Q: The target is a YdhG-like domain-containing protein from Sphingomonadales: MAQGNKTVATGEAVEDMLSRIEPPERQADARVLAALMARLSGEPATMWGPAIVGFGRYHYRYDSGREGDSLRIGFASRKAELVLYLAGLDDADMTALGKHRRGKGCLYVKRLRDIDMAALERLIIKSLAHMDEAYPR

The starting binder is a nanobody: QVQLQESGGGLVQAGGSLRLSCAASERTVFFIVMGWYRQAPGKEREFVATIEHIGLPEYADSVKGRFTISRDNAKNTVYLQMNSLKPEDTAVYYCAARELGRRSSTDYWGQGTQVTVSS

Computed backbone of the complex, before any changes:
């Protein structure tokens, strides 16, 4: 069965992807993120494409009739940093976080030790609430 | 209010390349998906490529391998690199985006940019 593009969930095991992350300290950070996001979302970790771990799912549709699913929150381990997919955050929430960069719907963090984990927890909770408002379960 | 601004269209010979850009006028708006559609004279608008905010792309079969879509979430901008262009790629190319949490099925659209590929 065709799954469309790589934005849909795959059958690839999350553990297989996590075990390939280098260096070991970034792998440890990724494992902490996975556990935290699973706990706060109440959702199991699921692979989206070869490198993205997602928690929860929502459906979208274009006027053209094209449609798809995406993760509610998630992360990826990129070459130099972790990318956290967290929508619905404002600039005021970031003042307590620590060292990071922002993009639309995401945060870039080199190491979890560079940030305040209680602040990160609050950001994840806020993003989940935003997603529940936008796409009720 | 959000407006999408396309650039990079033009006239090119077959086999050539063009790079289209589309920037959102409001940088605080989060788009879950951005993409490109095209419409040739007398034809319906057709899908070309999309890219989700998590960076995973999708392509129409007719452009796969020749076109590359990419996205810069920090700049709220989407790009379409068009290589090995053919006369049948001639069309008006429209940028499109969907905002997170919109109840309406209406997408945001740019005004379009003309791409003309001469043989």
């Amino acid at each position: 069965m065709a799954q469309g593009n790589k934005t849909v969930a795959t059958g690839e095991a999350v553990e297989d992807m996590l075990s390939r992350i280098e260096p070991p300290e970034r792998q440890a950070d990724a494992r902490v993120l996975a556990a935290l996001m699973a706990r706060l979302s109440g959702e199991p970790a699921t692979m989206w494409g070869p490198a993205i771990v997602g928690f929860g799912r929502y459906h979208y549709r274009y006027d053209s009739g094209r449609e798809g699913d995406s993760l509610r929150i998630g992360f990826a381990s990129r070459k130099a940093e972790l990318v956290l997919y967290l929508a619905g955050l404002d600039d005021a929430d970031m003042t307590a976080l620590g060292k990071h960069r922002r993009g639309k719907g995401c945060l870039y963090v080199k190491r979890l030790r560079d940030i305040d984990m209680a602040a990160l927890e609050r950001l994840i909770i806020k993003s989940l609430a935003h997603m529940d408002e936008a796409y009720p379960r | 209010q959000v407006q999408l601004q396309e650039s990079g269209g033009g006239l090119v010979q077959a086999g050539g390349s063009l790079r289209l850009s589309c920037a959102a006028s409001e940088r605080t708006v989060f788009f879950i998906v951005m993409g490109w559609y095209r419409q040739a004279p007398g034809k319906e608008r057709e899908f070309v490529a999309t890219i989700e905010h998590i960076g995973l792309p999708e392509y129409a079969d007719s452009v796969k391998g020749r076109f590359t879509i990419s996205r810069d979430n920090a700049k709220n901008t989407v790009y379409l690199q068009m290589n090995s262009l053919k006369p049948e790629d001639t069309a008006v190319y429209y940028c499109a985006a969907r905002e997170l949490g919109r109840r309406s099925s209406t997408d945001y659209w740019g005004q379009g940019t003309q791409v003309t590929v001469s043989s």

A: All structures and binding outcomes here are computed predictions, not measurements.

Q: The binder's Leu100, in CDR3, rests against the target's Tyr58, His130, Met131 and Tyr135. Is alanine in place of Leu100 predicted to hold the target more firmly?

A: No, less firmly, so the starting design remains our baseline. Alanine only grazes target Tyr135 and is probably too short to fill this largely hydrophobic pocket.

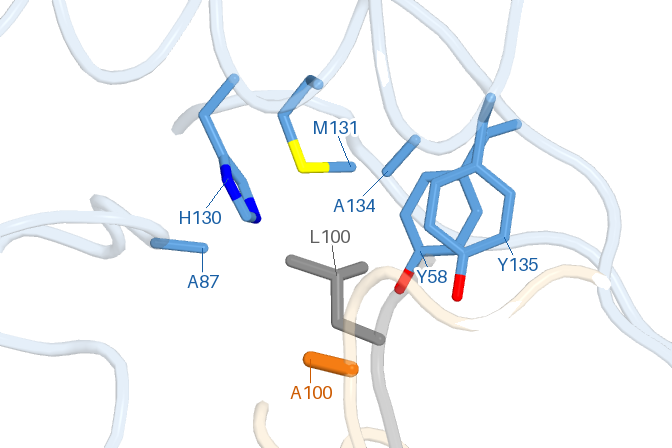
Alanine (orange) in place of Leu100 (gray), with target residues including Tyr58, Met131 and Tyr135 in blue. Each close-up shows one of several predicted models, with close polar atoms joined by dashes; the description keeps to bonds found in a majority of the models.

Q: In CDR1, Arg27 hydrogen-bonds through its backbone to target Lys104. Does tyrosine in place of Arg27 favor or disfavor binding?

A: Neither, in the prediction. Tyrosine keeps the bond and leans on that lysine. A backbone contact plausibly depends little on the side chain.

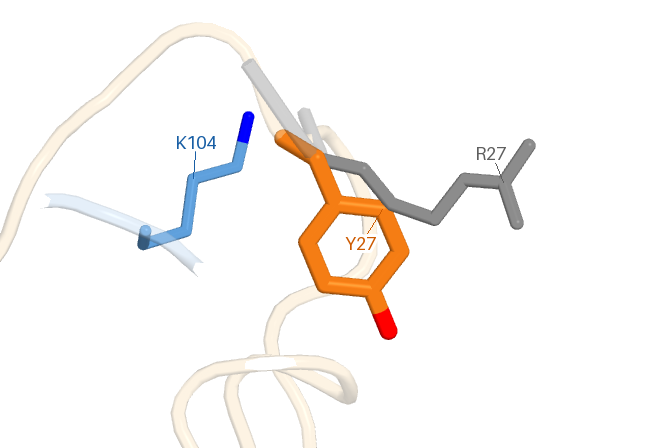
Tyrosine in place of Arg27, beside target Lys104.

Q: Leu56, in CDR2, touches target Thr7 and Ile52. How would you classify isoleucine in place of Leu56?

A: Neutral for predicted affinity. Isoleucine meets target Trp48 instead, and binder Ile54 loses its backbone bond to target Tyr85. The new packing may offset the losses.

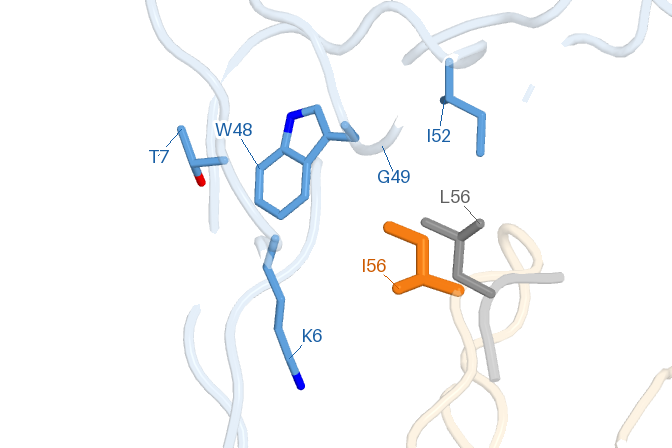
Isoleucine in place of Leu56, with target Thr7, Trp48 and Ile52.

Q: Ile32, in CDR1, lies against target Tyr60. Does leucine in place of Ile32 give a firmer hold?

A: No, a weaker one is predicted. Leucine shifts to target Tyr58 and Tyr135, while binder Glu52 and Ile54 lose their bonds to target Tyr60 and Tyr85. Isoleucine's branching seems to suit this aromatic surface better.

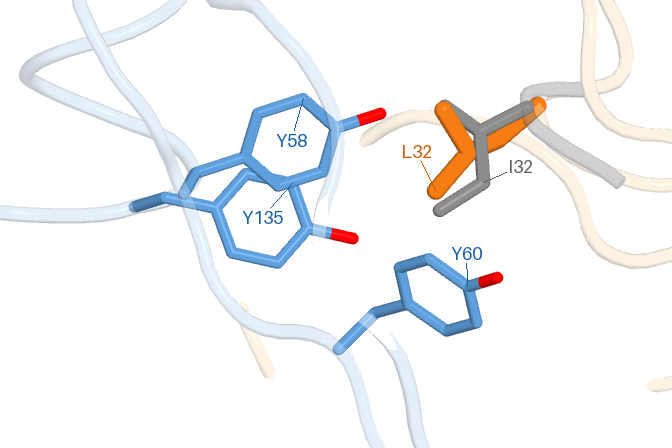
Leucine in place of Ile32, with target Tyr58, Tyr60 and Tyr135.

Q: The backbone of Gly101, in CDR3, bonds to target Tyr135. Does leucine in place of Gly101 help or hinder binding?

A: Neither, as modelled. The bond goes, leucine brushes target Ala134, and binder Leu100 leaves target His130. That bond appears dispensable.

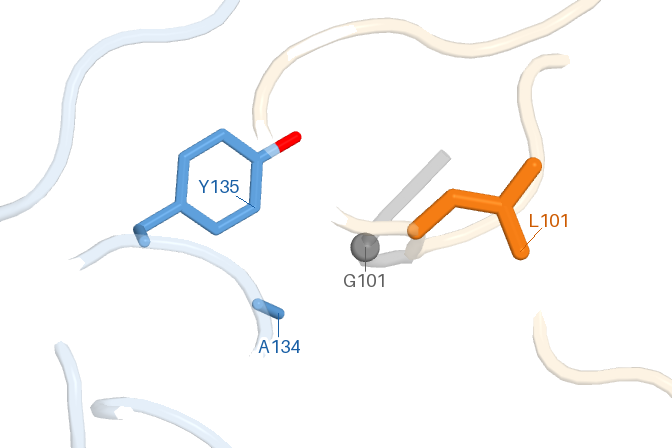
Leucine in place of Gly101, near target Ala134 and Tyr135.

Q: Returning to the pocket of target Tyr58, His130, Met131 and Tyr135, how does isoleucine in place of Leu100 rate?

A: It reduces predicted affinity. Of those partners, only Tyr135 remains. Isoleucine matches leucine in size, so shape probably matters here as well as hydrophobicity.

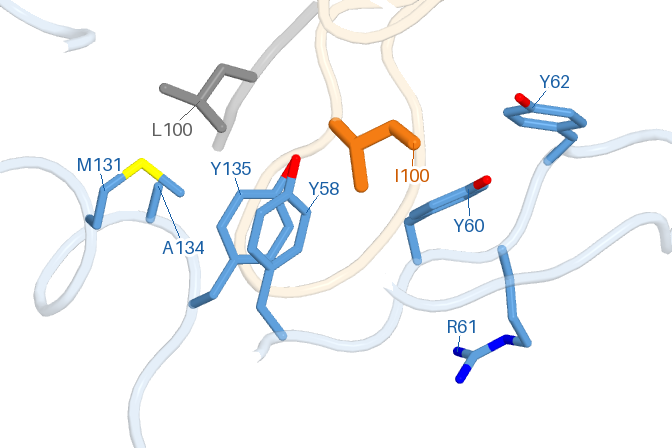
Isoleucine in place of Leu100, with target Tyr58, Met131 and Tyr135.

Q: One variant combines glutamate in place of Leu56, tyrosine in place of Leu100, valine in place of Gly101 and phenylalanine in place of Thr106. On the target, the originals touch Thr7 and Ile52, the Met131 pocket, Tyr135, and Asp63, respectively. Is binding firmer?

A: No, it is predicted to be far weaker. No reliable pose emerges, so contacts cannot explain the result or single out a swap.

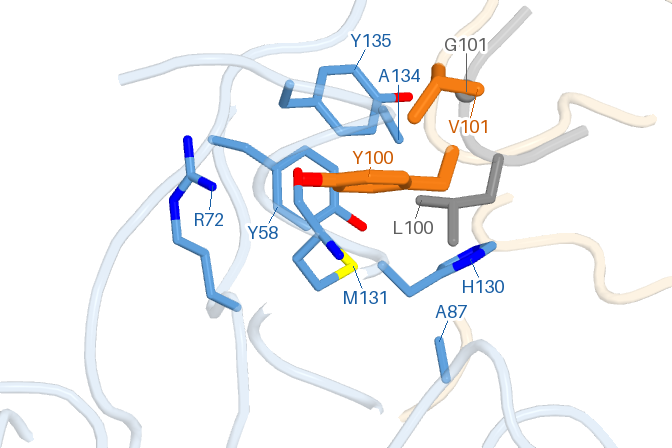
Tyrosine in place of Leu100 and valine in place of Gly101, overlaid on the baseline pose near target Tyr58, Met131 and Tyr135.

Q: Phe30, in CDR1, sits against target Ala87, Lys104 and Gly105. Does arginine in place of Phe30 favor or disfavor binding?

A: It strongly disfavors predicted binding, and the binder's placement becomes uncertain. A positive charge may be unwelcome beside that lysine, where a nonpolar ring sat.

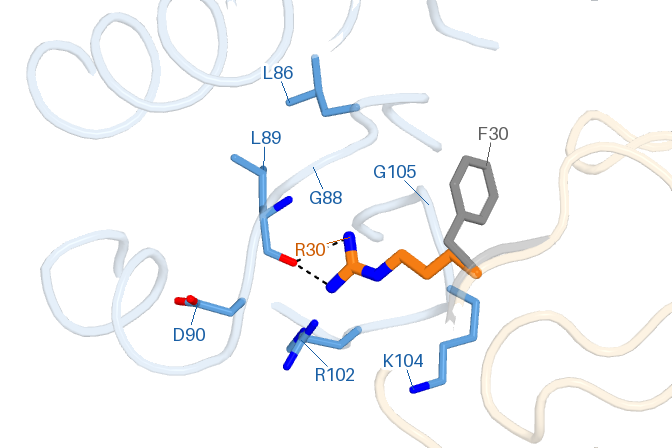
Arginine in place of Phe30, with target Arg102, Lys104 and Gly105.

Q: Take lysine in place of Arg27, aspartate in place of Glu52, valine in place of Ile54 and asparagine in place of Gly101. On the target, the first original contacts Lys104; the second Thr7 and Tyr60; the third Ile52, Leu71 and Tyr85; the fourth Tyr135. How is this variant classed?

A: As affinity-reducing, by prediction. Lys27 keeps its bond, and Asp52 bonds to target Ser70 instead. Val54 retains the packing but loses the bond to target Tyr85, and Asn101 has no lasting contact. The shorter CDR2 side chains may fit less well, though neither is tested alone.

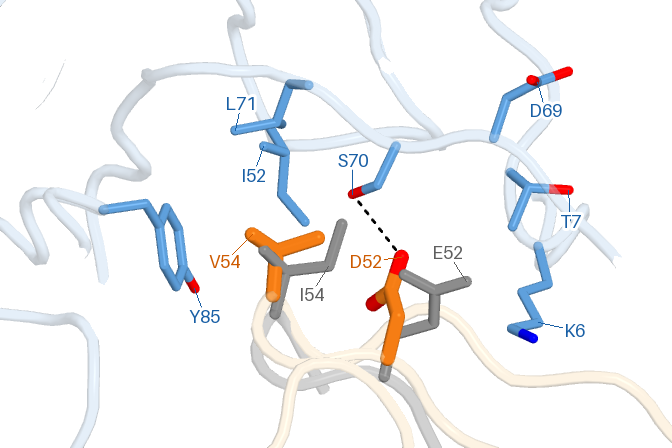
Valine in place of Ile54 and aspartate in place of Glu52, with target Ser70, Leu71 and Tyr85.

Q: Consider threonine in place of Arg27, tyrosine in place of Val33, arginine in place of Leu100 and proline in place of Ser105. The originals meet the target at Lys104, at Tyr60 and Tyr62, in the Met131 pocket, and at Asp63. Is the hold tighter?

A: No, it is expected to be far looser. There is no dependable pose to interpret. Burying arginine in the pocket could be costly, but any of these swaps might contribute.

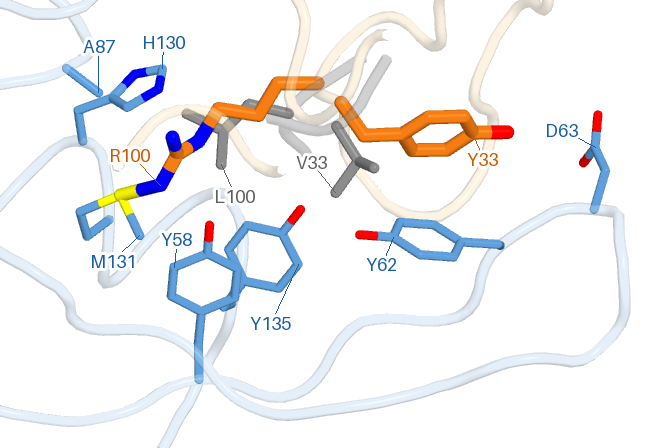
Arginine in place of Leu100 and tyrosine in place of Val33, with target Tyr62, Met131 and Tyr135.

Q: Binder Val29 skims target Lys104, and Glu52 bonds to target Thr7 and Tyr60. Do alanine in place of Val29 and glutamine in place of Glu52 help or hinder?

A: They help predicted binding greatly, and this variant becomes the baseline. Ala29 makes no stable contact. Gln52 bonds to target Tyr60, Ser70 and the Asp69 backbone, and framework Tyr37 gains packing against target Arg66. Glutamine is the likelier contributor, since its neutral amide can donate a hydrogen bond to a backbone carbonyl, which charged glutamate cannot. Neither swap is isolated, however.

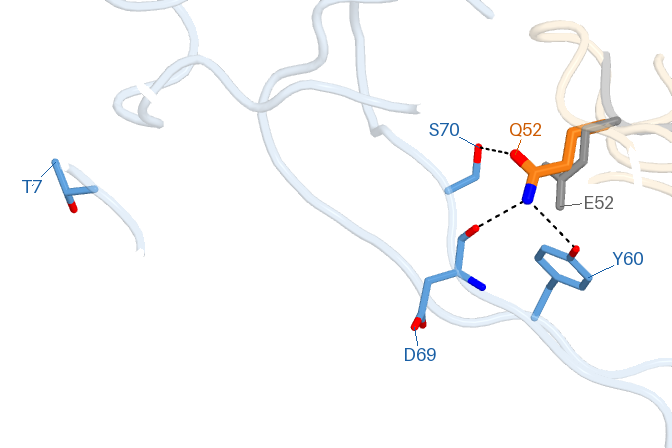
Glutamine in place of Glu52, with target Thr7, Tyr60, Asp69 and Ser70.

Q: How would you class tyrosine in place of Ile32, alanine in place of Arg98, isoleucine in place of Leu100 and glutamate in place of Thr106? The originals meet the target at Tyr58 and Tyr60, at the Arg61 backbone and Tyr62, in the Met131 pocket, and faintly at Asp63.

A: Strongly affinity-reducing, as computed. Tyr32 keeps its partners, Ala98 loses the bond to target Arg61, and Glu106 finds no steady partner. Ile100 again keeps only target Tyr135 and, being unfavorable alone, probably explains part of the drop.

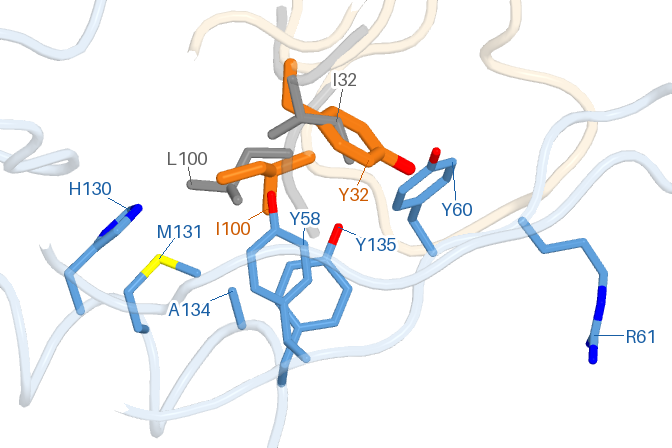
Isoleucine in place of Leu100 and tyrosine in place of Ile32, with target Tyr58, Tyr60 and Tyr135.

Q: Back at target Ala87, Lys104 and Gly105, does leucine in place of Phe30 bind more firmly than the baseline?

A: Yes, the prediction is firmer, and the swap is carried forward. Leucine keeps target Lys104 and Gly105, and the backbone of binder Glu26 gains a bond to that lysine. A smaller nonpolar side chain may let CDR1 settle closer.

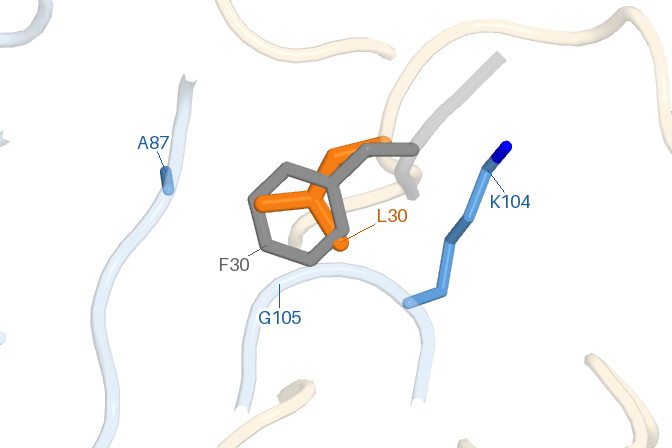
Leucine in place of Phe30, with target Ala87, Lys104 and Gly105.

Q: Is binding favored or disfavored by tyrosine in place of His53, glutamine in place of Arg98, glycine in place of Ser104 and lysine in place of Thr106? His53 grazes target Tyr58, Tyr85 and Gly105, Arg98 contacts target Arg61 and Tyr62, Ser104 has no regular partner, and Thr106 brushes target Asp63.

A: Disfavored, in the model. Tyr53 settles against target Tyr85 and Gly105, Gln98 loses the bond to target Arg61, and Gly104 and Lys106 only skim target Asp63. These mixed changes reveal no clear cause.

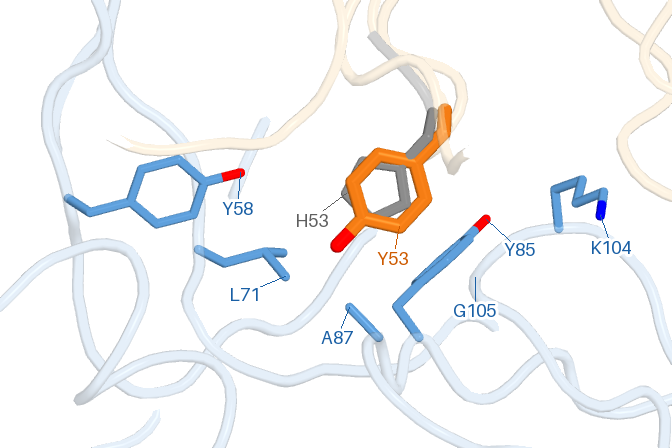
Tyrosine in place of His53, with target Tyr58, Tyr85 and Gly105.

Q: Classify asparagine in place of Thr28, leucine in place of Gly101, glycine in place of Ser104 and threonine in place of Asp107. The first two originals make backbone bonds to target Lys104 and Tyr135, Ser104 is unengaged, and Asp107 lies against target Tyr62 and Asp63.

A: Predicted affinity falls sharply. Asn28, Leu101 and Thr107 make only glancing contacts, Gly104 stays unengaged, and binder Glu26 loses its bond to target Lys104. Loosening CDR1 and CDR3 together may be responsible.

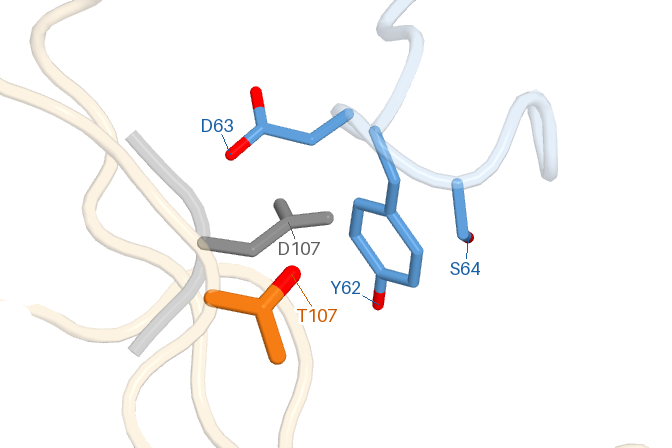
Threonine in place of Asp107, with target Tyr62, Asp63 and Ser64.

Q: Is the grip firmer with asparagine in place of His53, aspartate in place of Glu58, glutamine in place of Arg98 and leucine in place of Gly101? Binder Glu58 forms a salt bridge with target Arg66, while the others touch the target around Tyr85, Arg61 and Tyr135.

A: No, it is computed to be much weaker. The salt bridge survives and Asn53 grazes target Tyr85, but the bonds to target Arg61 and Tyr135 go. Target Lys104 trades binder Glu26 and Thr28 for Arg27. The losses may add up, though no swap can be blamed individually.

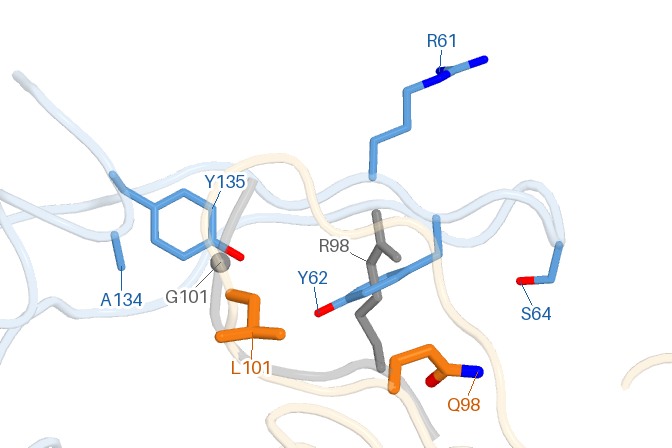
Glutamine in place of Arg98 and leucine in place of Gly101, with target Arg61, Tyr62 and Tyr135.

Q: Do leucine in place of Phe31, methionine in place of Arg98, lysine in place of Ser104 and threonine in place of Asp107 help or hinder? Phe31 and Ser104 lack steady contacts, Arg98 meets target Arg61 and Tyr62, and Asp107 touches target Tyr62 and the like-charged Asp63.

A: They help predicted binding, and all join the baseline. Leu31 stays unengaged, binder Lys104 brushes target Tyr62, and Met98 lies against target Tyr62 and Arg66. Thr107 bonds to target Asp63 and Ser64, while binder Glu99 and Ser105 gain backbone bonds to target Tyr62 and Asp63.

Removing like charges near target Asp63 and Arg66 may let CDR3 seat better. Thr107 also appears in a much poorer variant, so its value probably depends on its neighbors.

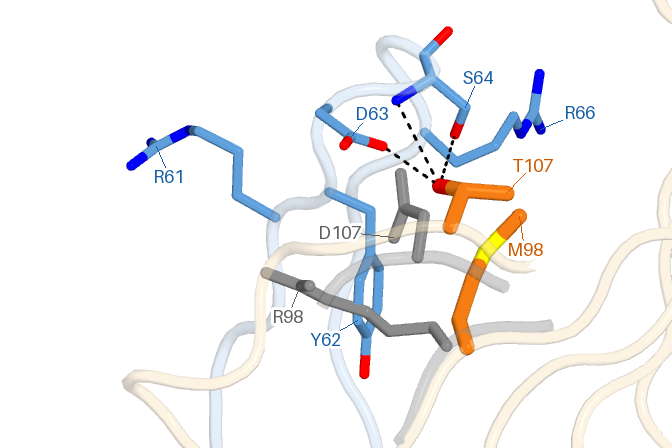
Threonine in place of Asp107 and methionine in place of Arg98, with target Tyr62, Asp63, Ser64 and Arg66.

Q: With Thr107 bonding to target Asp63 and Ser64, how does aspartate in place of Thr107 rate?

A: Affinity-reducing, by prediction, so threonine stays. Aspartate holds target Ser64, but both it and binder Ser105 lose their bonds to target Asp63. This isolates threonine's contribution in this setting, and charge repulsion is the likely reason.

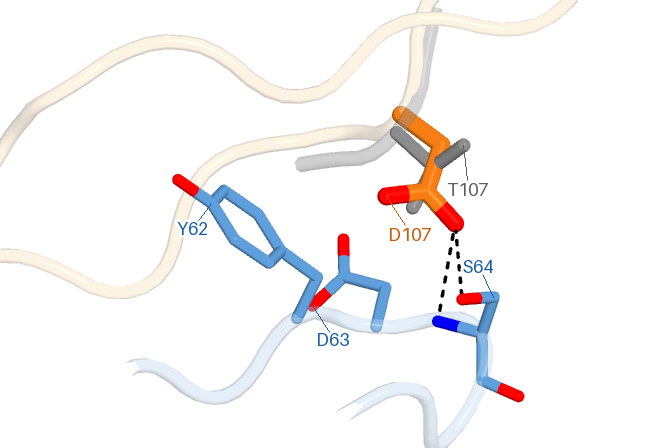
Aspartate in place of Thr107, with target Tyr62, Asp63 and Ser64.

Q: Which design is best overall?

A: The one carrying Ala29, Leu30, Leu31, Gln52, Met98, Lys104 and Thr107. It has a confidently modelled interface and is predicted to bind far better than the start: QVQLQESGGGLVQAGGSLRLSCAASERTALLIVMGWYRQAPGKEREFVATIQHIGLPEYADSVKGRFTISRDNAKNTVYLQMNSLKPEDTAVYYCAAMELGRRKSTTYWGQGTQVTVSS

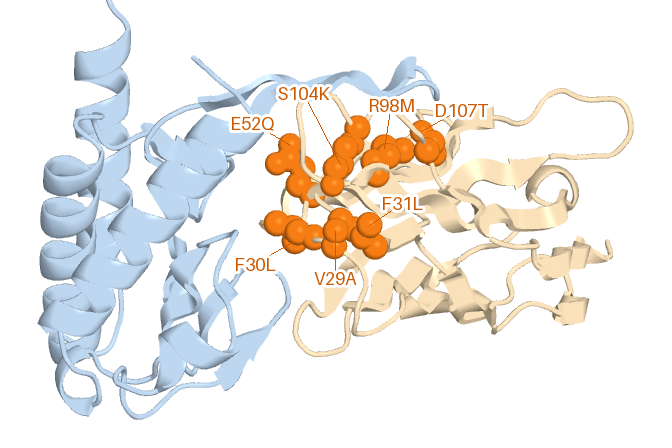
The final complex, with the target pale blue, the binder pale orange and side chains differing from the start as orange spheres.

Q: What does this target want from a binder?

A: The predictions favor well-shaped nonpolar side chains: leucine at binder position 100 against target Met131 and Tyr135, isoleucine at 32 among target Tyr58, Tyr60 and Tyr62, and leucine at 30 beside target Lys104. They also favor neutral hydrogen bonding, with threonine at 107 facing target Asp63 and Ser64, and probably glutamine at 52 facing target Tyr60, Asp69 and Ser70. Methionine at 98 fits too, though it is only tested in combination.

Binder Ile54 on target Tyr85, binder Glu58 on target Arg66, and backbone bonds to target Lys104 round out the modelled interface, while binder positions 27, 56 and 101 tolerate the single swaps tried. The predictions argue against shrinking or rebranching Leu100, leucine at 32, arginine at 30, and aspartate at 107 in the final CDR3.